The surface this binder covers is mostly β-strand, edged by short loops, on an EscN/YscN/HrcN family type III secretion system ATPase from Betaproteobacteria. The sequence used may be just one domain of that protein.

Target: MSNLLSDFLSLLPGDPLLVGEVSSIADEIRIVTLPDGSTITAKGVAGVGQKVFVRGGVIHGIAPTLPIVEILV

The binder is an antibody Fv with a heavy chain (HC) and a light chain (LC), numbered sequentially along each chain. Residues marked HC or LC belong to the binder.

Starting design: VH: EVKLEESGGGLVQPGGSMKLSCVASGFTSSNIRMNWVRQSPEKGLEWVAEIIDDENKAVTYYAESVKGRFTISSDKSKRSVYLQMNNLRAEDTGIYFCSLHLGFIDYWGQGTLVTVSS VL: QAVVTQESALTTSPGETVTLTCRSSTGAVTTDHGANWVQEKPDHLFTGLIGGTTRRGPGVPARFSGSLIGDKAALTITGAQTDDEAIYFCALRYSKYWVFGGGTKLTVL

Backbone model:
């Protein structure tokens, strides 16, 4: 008999994958500002101004930044 | 509108104790990153302590001049941060401000005066 | 412990561009120092202007900008106004602590 409680819990949503910008560094902690202006904390390596993916309080990677190209016509 | 209000300052003798409070409002984040900063004529602005309180953990940092004497703590349900100050000295005299990091900048309160004098 | 140094005073005129600097005793200021700029007006009214070296807070006039210039953090006021007369502090992050500069008194005549 498998664990019916465990099976039910596996249907619950996990931690969301968030995208934000590192606004500050405190030792190993990064303060990440989300698009709505709120902040979260995350552990990992990233510099101030870098956009990052965060899930479960951990930086999972640097989000790509698309270049801005202005076309003069 | 983000608002911060410090309280608990006053006159205290050297060696005494005092507890400051800061209540923050006007934002929706449950995560708290707050600082205590003090201002005096002799030293200008001096960072005192920081708390980063996220989910089930809190990380604190202290200026060397207050380490072992001051304790920063928070109560997220009250959106409050506290500074317990023990073994106060004359050089601890100043106006104490709390600040909240939200978005990219810090928001400041109006300060509370602490005077340590015989 | 690190020391953060600012000009003690600067004088400018309305409409002029003025740049305030923030120097670290440990070497070049980088984006990871997360330079913060705070304005003080009478009586002890502090307003955060810039964080993360370059990021302007909500409602902060666009004439205020933050940058790195050479080895220093800088606050530039483009088109200074008489209402900009104030004391400006920078703060730099060093891993586990912040250090404030001594502040720059800006006079606008």
């Amino acid at each position: 008999m498998s664990n019916l409680l465990s099976d039910f819990l596996s249907l619950l949503p996990g931690d969301p994958l968030l995208v934000g910008e590192v606004s500050s560094i405190a030792d190993e902690i990064r303060i990440v500002t989300l698009p709505d202006g709120s902040t979260i904390t995350a552990k990992g390596v990233a510099g101030v101004g870098q956009k990052v993916f965060v899930r479960g309080g951990v930086i999972h990677g640097i989000a790509p930044t698309l270049p801005i190209v202005e076309i003069l016509v | 509108e983000v608002k911060l209000e410090e309280s608990g300052g006053g006159l205290v003798q050297p060696g005494g104790s005092m507890k400051l409070s800061c209540v923050a409002s006007g934002f929706t984040s449950s995560n708290i990153r707050m600082n205590w900063v003090r201002q005096s004529p002799e030293k200008g602005l001096e960072w005192v302590a920081e708390i980063i309180d996220d989910e089930n953990k809190a990380v604190t940092y202290y200026a060397e001049s207050v380490k072992g004497r001051f304790t920063i703590s928070s109560d997220k349900s009250k959106r409050s941060v506290y500074l317990q100050m023990n073994n106060l000295r004359a050089e601890d005299t100043g106006i104490y401000f709390c600040s909240l990091h939200l978005g990219f900048i810090d928001y400041w309160g109006q300060g509370t005066l602490v005077t340590v004098s015989s | 412990q690190a020391v953060v140094t600012q000009e003690s005073a600067l004088t400018t005129s309305p409409g002029e561009t003025v740049t305030l600097t923030c120097r670290s005793s440990t070497g070049a200021v980088t984006t990871d120092h997360g330079a913060n700029w705070v304005q003080e007006k009478p009586d002890h009214l502090f307003t955060g202007l810039i964080g993360g070296t370059t990021r302007r807070g909500p409602g902060v006039p666009a004439r205020f900008s933050g940058s790195l210039i050479g080895d220093k953090a800088a606050l530039t006021i483009t088109g200074a106004q008489t209402d900009d007369e104030a004391i400006y502090f920078c703060a730099l992050r060093y891993s586990k602590y912040w250090v404030f500069g001594g502040g720059t008194k800006l006079t606008v005549l």

The target's strands offer nonpolar Ile25, Ala26, Ile29 and Ile31, hydroxyl-bearing Ser23, Ser24, Thr33, Thr39 and Thr41, and acidic Glu21. Its loops add Asp27 and Val48. All structures and changes in binding described here are computed, and none has been checked by measurement. Each round compares one mutation with the reference, the best design so far.

## Round 1: LC Asp32Pro

Swapping in LC Asp32Pro is predicted to leave the Fv a weaker binder. In CDR-L1, the aspartate rests against target Ile25 and hydrogen-bonds to the backbone of target Val48. The variant cannot be placed reliably, so its contacts are unknown. Proline has no polar side chain to make that bond and also constrains the loop, either of which could explain the loss. The starting design remains the reference.

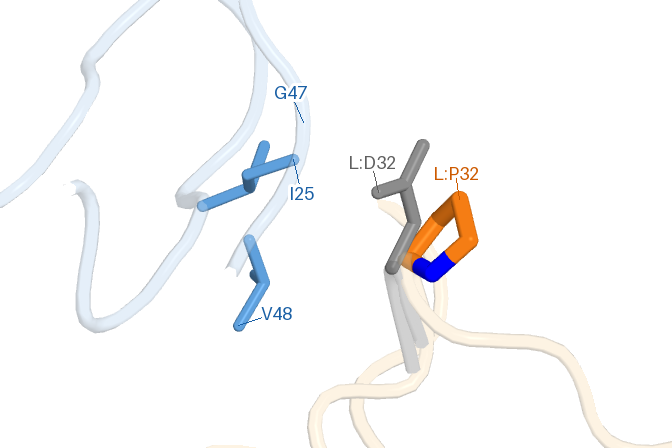
LC Asp32Pro is laid onto the earlier pose near target Ile25, Gly47 and Val48, with the old side chain gray, the new one orange and target residues blue. Throughout, dashed lines are the polar contacts of just the one model drawn; a bond that most other predictions lack is treated as absent in the text.

## Round 2: LC Arg55Gly

Relative to the reference, LC Arg55Gly weakens the modelled association with the target. This CDR-L2 arginine forms a salt bridge with target Glu21, and glycine has neither the charge nor the reach to replace it. No trustworthy pose emerges, but losing the charge pair is the likely cause. The arginine stays.

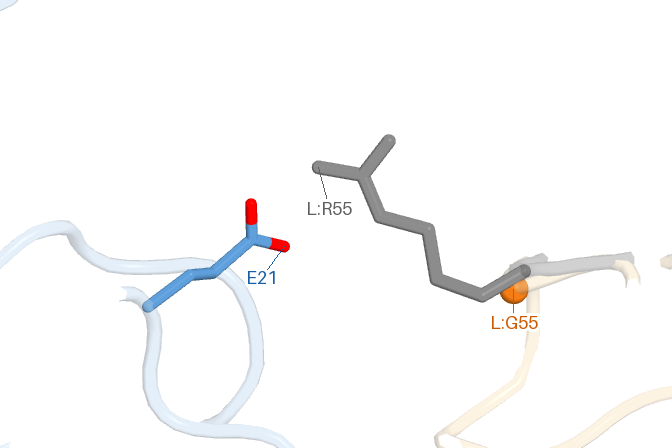
LC Arg55Gly is overlaid on the earlier pose beside target Glu21.

## Round 3: HC Arg33Tyr

With HC Arg33Tyr, the binder is expected to grip the target about the same. The CDR-H1 arginine hydrogen-bonds to target Ser24 and lies against target Ile31. Tyrosine does both and also presses on Ser24, while the backbone bond between HC Gly103 and target Gly37 disappears. A positive charge seems unnecessary here, but the mutation brings no net gain and is set aside.

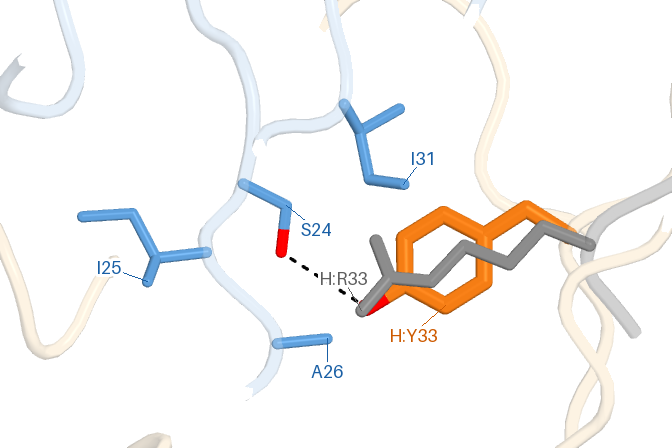
HC Arg33Tyr is shown with target Ser24, Ile25, Ala26 and Ile31.

## Round 4: HC Ile52Thr

Following HC Ile52Thr, the target is predicted to be bound worse than by the reference. The CDR-H2 isoleucine only grazes target Ala26, Ile29, Ile31 and Thr41, and the variant's placement is uncertain. Those neighbours are largely nonpolar, so a smaller side chain with a hydroxyl may fill the space poorly and be costly to bury. Isoleucine is retained.

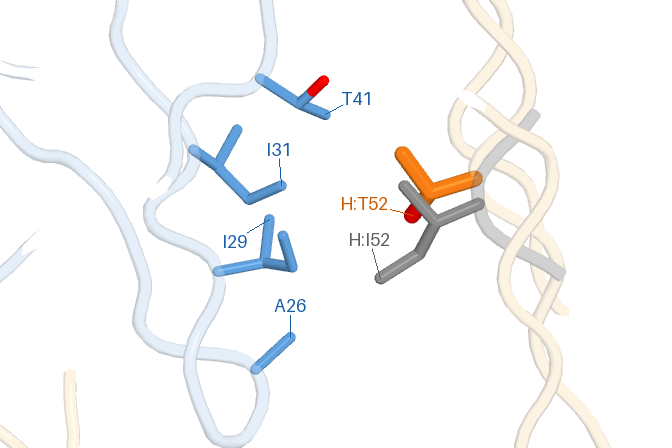
HC Ile52Thr is shown with target Ala26, Ile29, Ile31 and Thr41.

## Round 5: HC Glu50Met

HC Glu50Met is a probable impairment to computed binding. This CDR-H2 glutamate makes only glancing contact with target Ala26, and the methionine variant yields no dependable pose. So light a contact does not explain the result, though the glutamate may help organise the binder's own loops. The reference is unchanged.

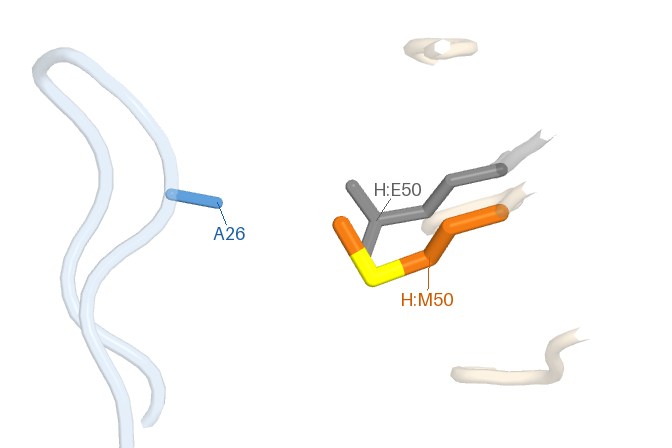
HC Glu50Met is shown beside target Ala26.

## Round 6: HC Ala58Gly

Should the binder carry HC Ala58Gly, its predicted affinity holds steady. Neither residue at this CDR-H2 position keeps in contact with the target, so removing the methyl group takes nothing directly from the interface. Elsewhere, LC Ser95 loses its side-chain hydrogen bond to target Asp27, at no apparent cost. The mutation is not carried forward.

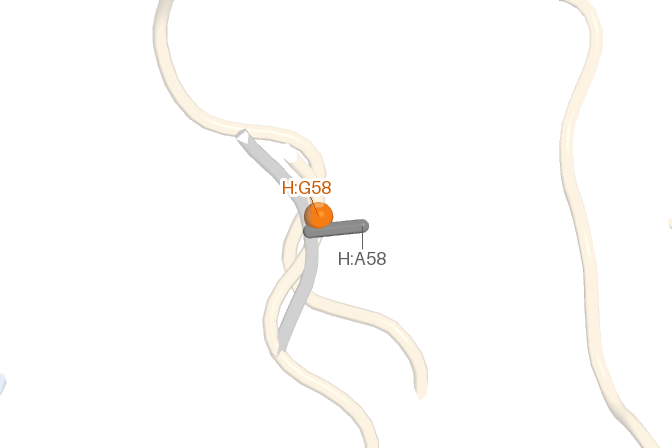
HC Ala58Gly is shown with no target residue near enough to draw.

## Round 7: HC Arg33Phe

Swapping in HC Arg33Phe makes the Fv a stronger binder in the prediction. Phenylalanine gives up the hydrogen bond to target Ser24, keeps the contact with Ile31 and extends across Thr39, Ile40 and Thr41. HC Tyr61 also comes away from target Asp27.

A wholly nonpolar side chain probably suits this patch of isoleucines and threonine methyl groups. Tyrosine has the same ring but stayed bonded to Ser24 and brought no gain, so aromaticity alone is not the explanation. This variant becomes the reference.

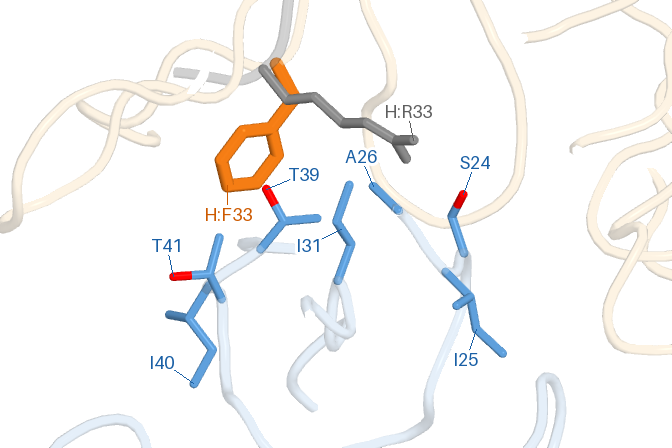
HC Arg33Phe is shown with target Ser24, Ile25, Ala26, Ile31, Thr39, Ile40 and Thr41.

## Round 8: HC Ile32Leu

Relative to the new reference, HC Ile32Leu strengthens the computed association. Neither side chain has a lasting contact with the target, so the contacts do not account for the gain. The position lies in CDR-H1 between HC Asn31 and HC Phe33, and leucine might subtly adjust how the loop presents them. The mutation joins HC Arg33Phe in the reference.

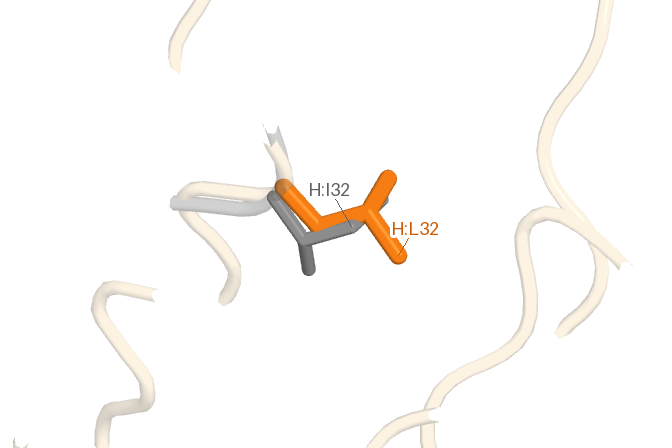
HC Ile32Leu is shown with no target residue within drawing range.

## Round 9: HC Val59Phe

With HC Val59Phe, the modelled grip on the target is about the same. Valine in CDR-H2 sits against target Ile29, and phenylalanine does likewise without finding another partner. LC Ser95 again loses its side-chain bond to target Asp27. The smaller residue appears to supply enough nonpolar contact already, and it is kept.

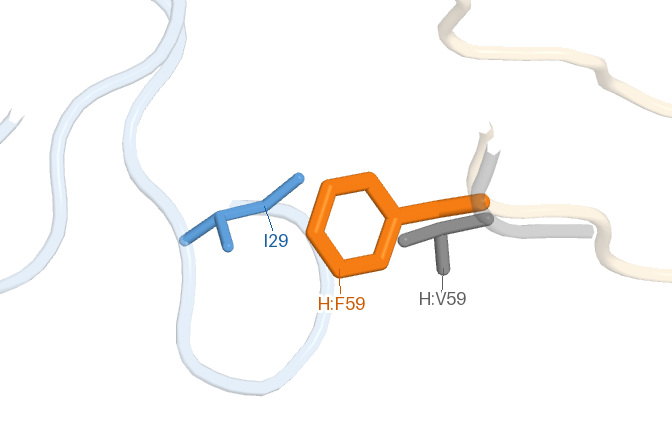
HC Val59Phe is shown beside target Ile29.

## Round 10: LC Lys96Arg

Following LC Lys96Arg, the target is expected to be bound as well as by the reference. The CDR-L3 lysine leans on target Asp27. Arginine preserves that contact and adds a salt bridge, yet gains nothing overall, perhaps because pairing these charges barely repays the cost of taking water away from them. Lysine stays.

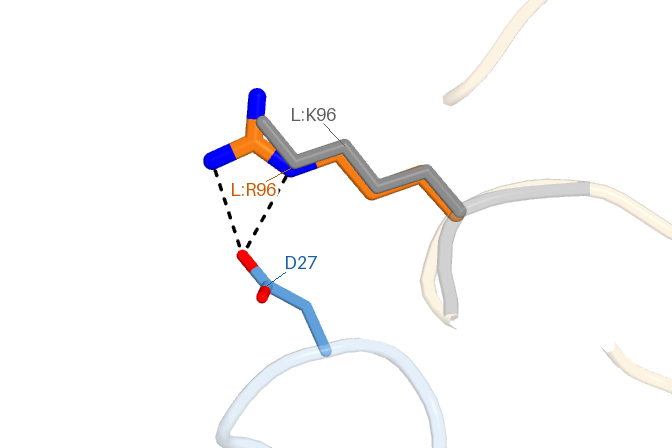
LC Lys96Arg is shown beside target Asp27.

## Round 11: LC Lys96His

LC Lys96His is a probable wash for predicted binding. The shorter histidine only brushes target Asp27, and LC Ser95 loses its backbone bond to that residue. Meanwhile, HC Tyr61 meets target Ala26 and hydrogen-bonds to Asp27, and LC Arg93 bonds to target Ser24. These shifts may offset one another. With lysine, arginine and histidine performing alike, the position looks tolerant, and the reference stands.

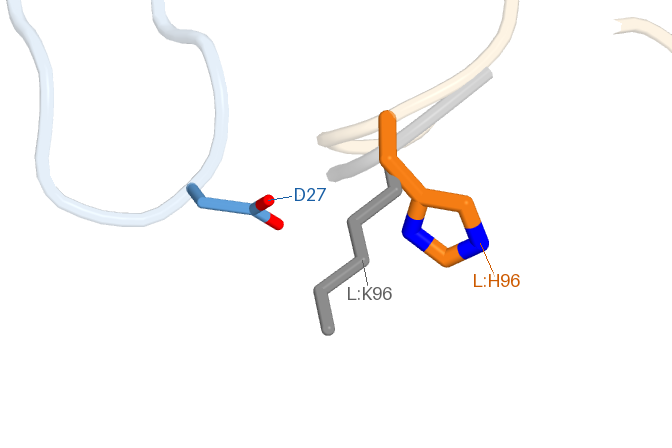
LC Lys96His is shown beside target Asp27.

## Round 12: HC Lys57Ala

Should the binder carry HC Lys57Ala, its computed affinity rises. The CDR-H2 lysine has no persistent target contact in the reference, whereas alanine settles against target Thr41. HC Asp54 gains a hydrogen bond to the Thr41 backbone and HC Asn56 reaches target Gly57, while LC Ser95 drops its side-chain bond to target Asp27.

Removing a long, charged side chain plausibly lets the loop sit closer. The lysine was near target Lys43 in the starting design, but that proximity is not seen in the reference, so relief of repulsion is a less certain explanation. The mutation is added to the reference.

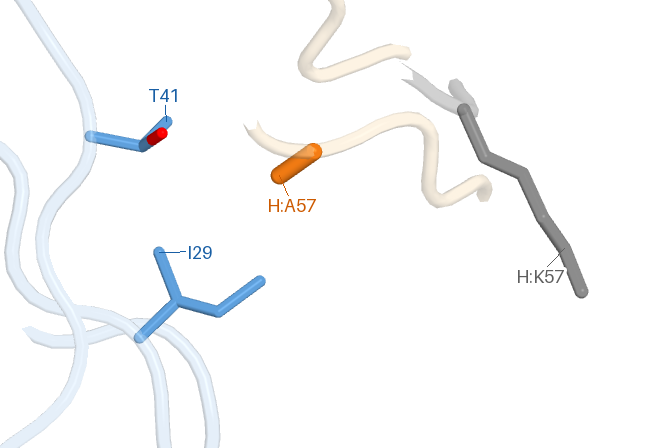
HC Lys57Ala is shown near target Ile29 and Thr41, with the old binder laid onto the new pose.

## Round 13: HC Phe33Ile

Swapping in HC Phe33Ile is predicted to leave an equally good binder. Isoleucine holds on to target Ile31 but lacks the ring's contacts with Thr39, Ile40 and Thr41. HC Ala57 also leaves target Thr41, while the backbone of HC Gly103 gains a bond to target Thr39. Nonpolar contact with Ile31 may therefore matter more than the ring's wider coverage. Phenylalanine remains in the reference.

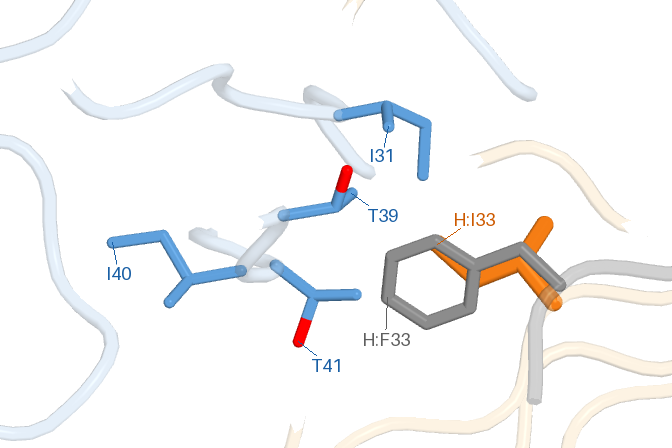
HC Phe33Ile is shown with target Ile31, Thr39, Ile40 and Thr41.

## Round 14: HC Phe33Gln

Relative to the reference, HC Phe33Gln greatly weakens the predicted association. Glutamine only skims target Ser24 and Ile31, giving up the close fit of the ring. In CDR-H3, HC His101 loses its bond to target Ser23 and HC Phe104 leaves target Thr33. New contacts from HC Ser29, HC Asn56 and HC Tyr61 do not compensate.

Arginine, tyrosine, phenylalanine and isoleucine all lie firmly against target Ile31, and the polar amide's failure to do so may explain the large drop. The mutation is discarded.

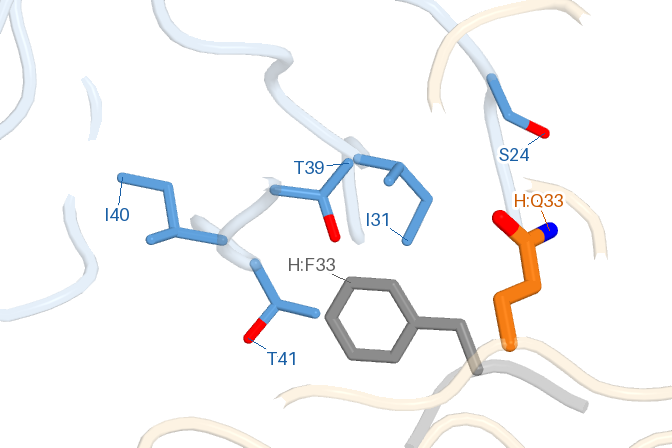
HC Phe33Gln is shown with target Ser24, Ile31, Thr39, Ile40 and Thr41.

## Round 15: LC Arg55Ile

With LC Arg55Ile, the binder is expected to grip the target far worse. In the reference, the arginine still pairs with target Glu21, despite lying near the like charge of target Lys51. The variant has no reliable pose. Isoleucine would remove that repulsion, but it cannot form the salt bridge, which appears to matter much more. Arginine is retained.

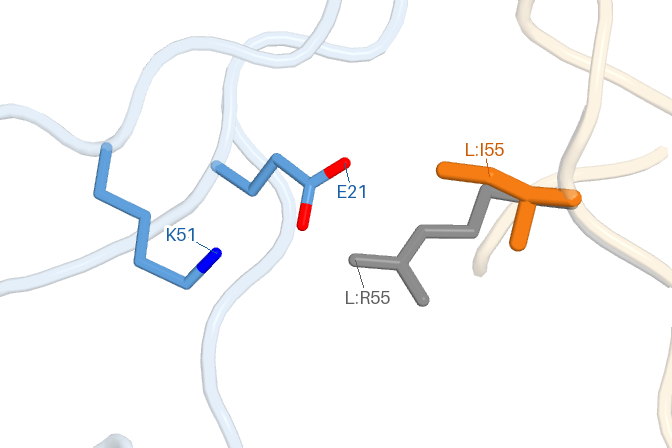
LC Arg55Ile is overlaid on the earlier pose near target Glu21 and Lys51.

## Round 16: LC Arg55Thr

Following LC Arg55Thr, the target is bound far worse than by the reference, according to the prediction. Again the variant's placement is unresolved. Threonine is polar, but short and uncharged, making it a poor substitute opposite target Glu21. Glycine, isoleucine and threonine all lose ground here, which points to a need for a long, positive side chain. The reference is unchanged.

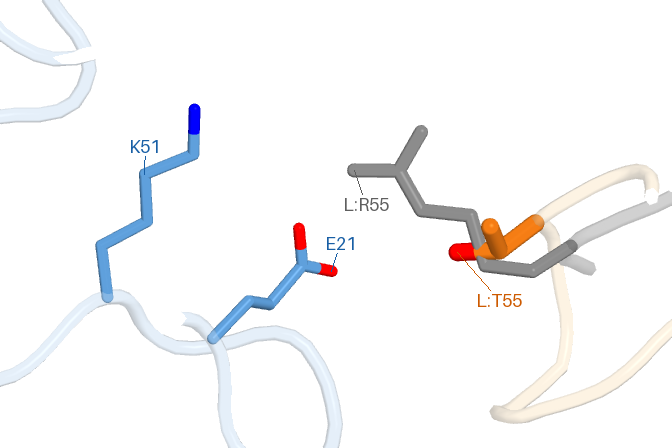
LC Arg55Thr is shown with target Glu21 and Lys51.

## What the predictions favor

The best design is the round 12 variant, carrying HC Ile32Leu + Arg33Phe + Lys57Ala. It is predicted to bind far better than the starting design, and its modelled interface is moderately confident.

Final design: VH: EVKLEESGGGLVQPGGSMKLSCVASGFTSSNLFMNWVRQSPEKGLEWVAEIIDDENAAVTYYAESVKGRFTISSDKSKRSVYLQMNNLRAEDTGIYFCSLHLGFIDYWGQGTLVTVSS VL: QAVVTQESALTTSPGETVTLTCRSSTGAVTTDHGANWVQEKPDHLFTGLIGGTTRRGPGVPARFSGSLIGDKAALTITGAQTDDEAIYFCALRYSKYWVFGGGTKLTVL

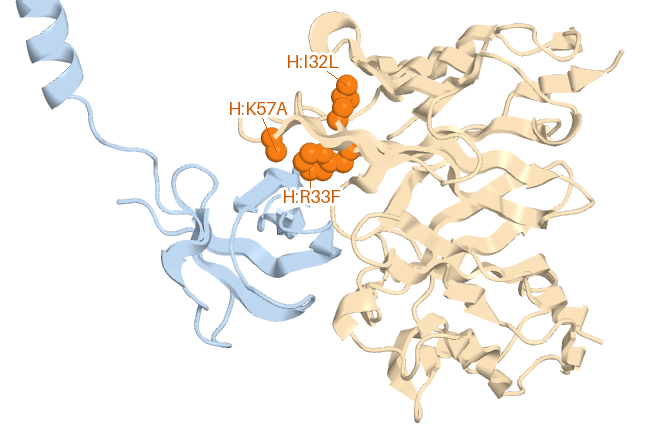
The final complex shows the target in pale blue, the binder in pale orange and the side chains that differ from the start as orange spheres.

The predictions favor nonpolar cover over target Ile31, with phenylalanine or isoleucine at HC 33 and isoleucine at HC 52. They also favor alanine over lysine at HC 57, where CDR-H2 meets target Thr41, and leucine at HC 32 for reasons the contacts leave open. On the light chain, they favor LC Arg55 opposite target Glu21 and LC Asp32 at the backbone of target Val48.

HC Asn31, HC Asp54, HC His101 and HC Gly103 supply further hydrogen bonds, and HC Phe104 lies across target Glu21, Ser23 and Thr33, although none of these positions was varied. Extra bulk at HC 59 and a salt bridge from LC 96 to target Asp27 bring no predicted benefit. The changes to avoid are glutamine at HC 33, threonine at HC 52, methionine at HC 50, proline at LC 32, and short, uncharged replacements for the arginine facing target Glu21.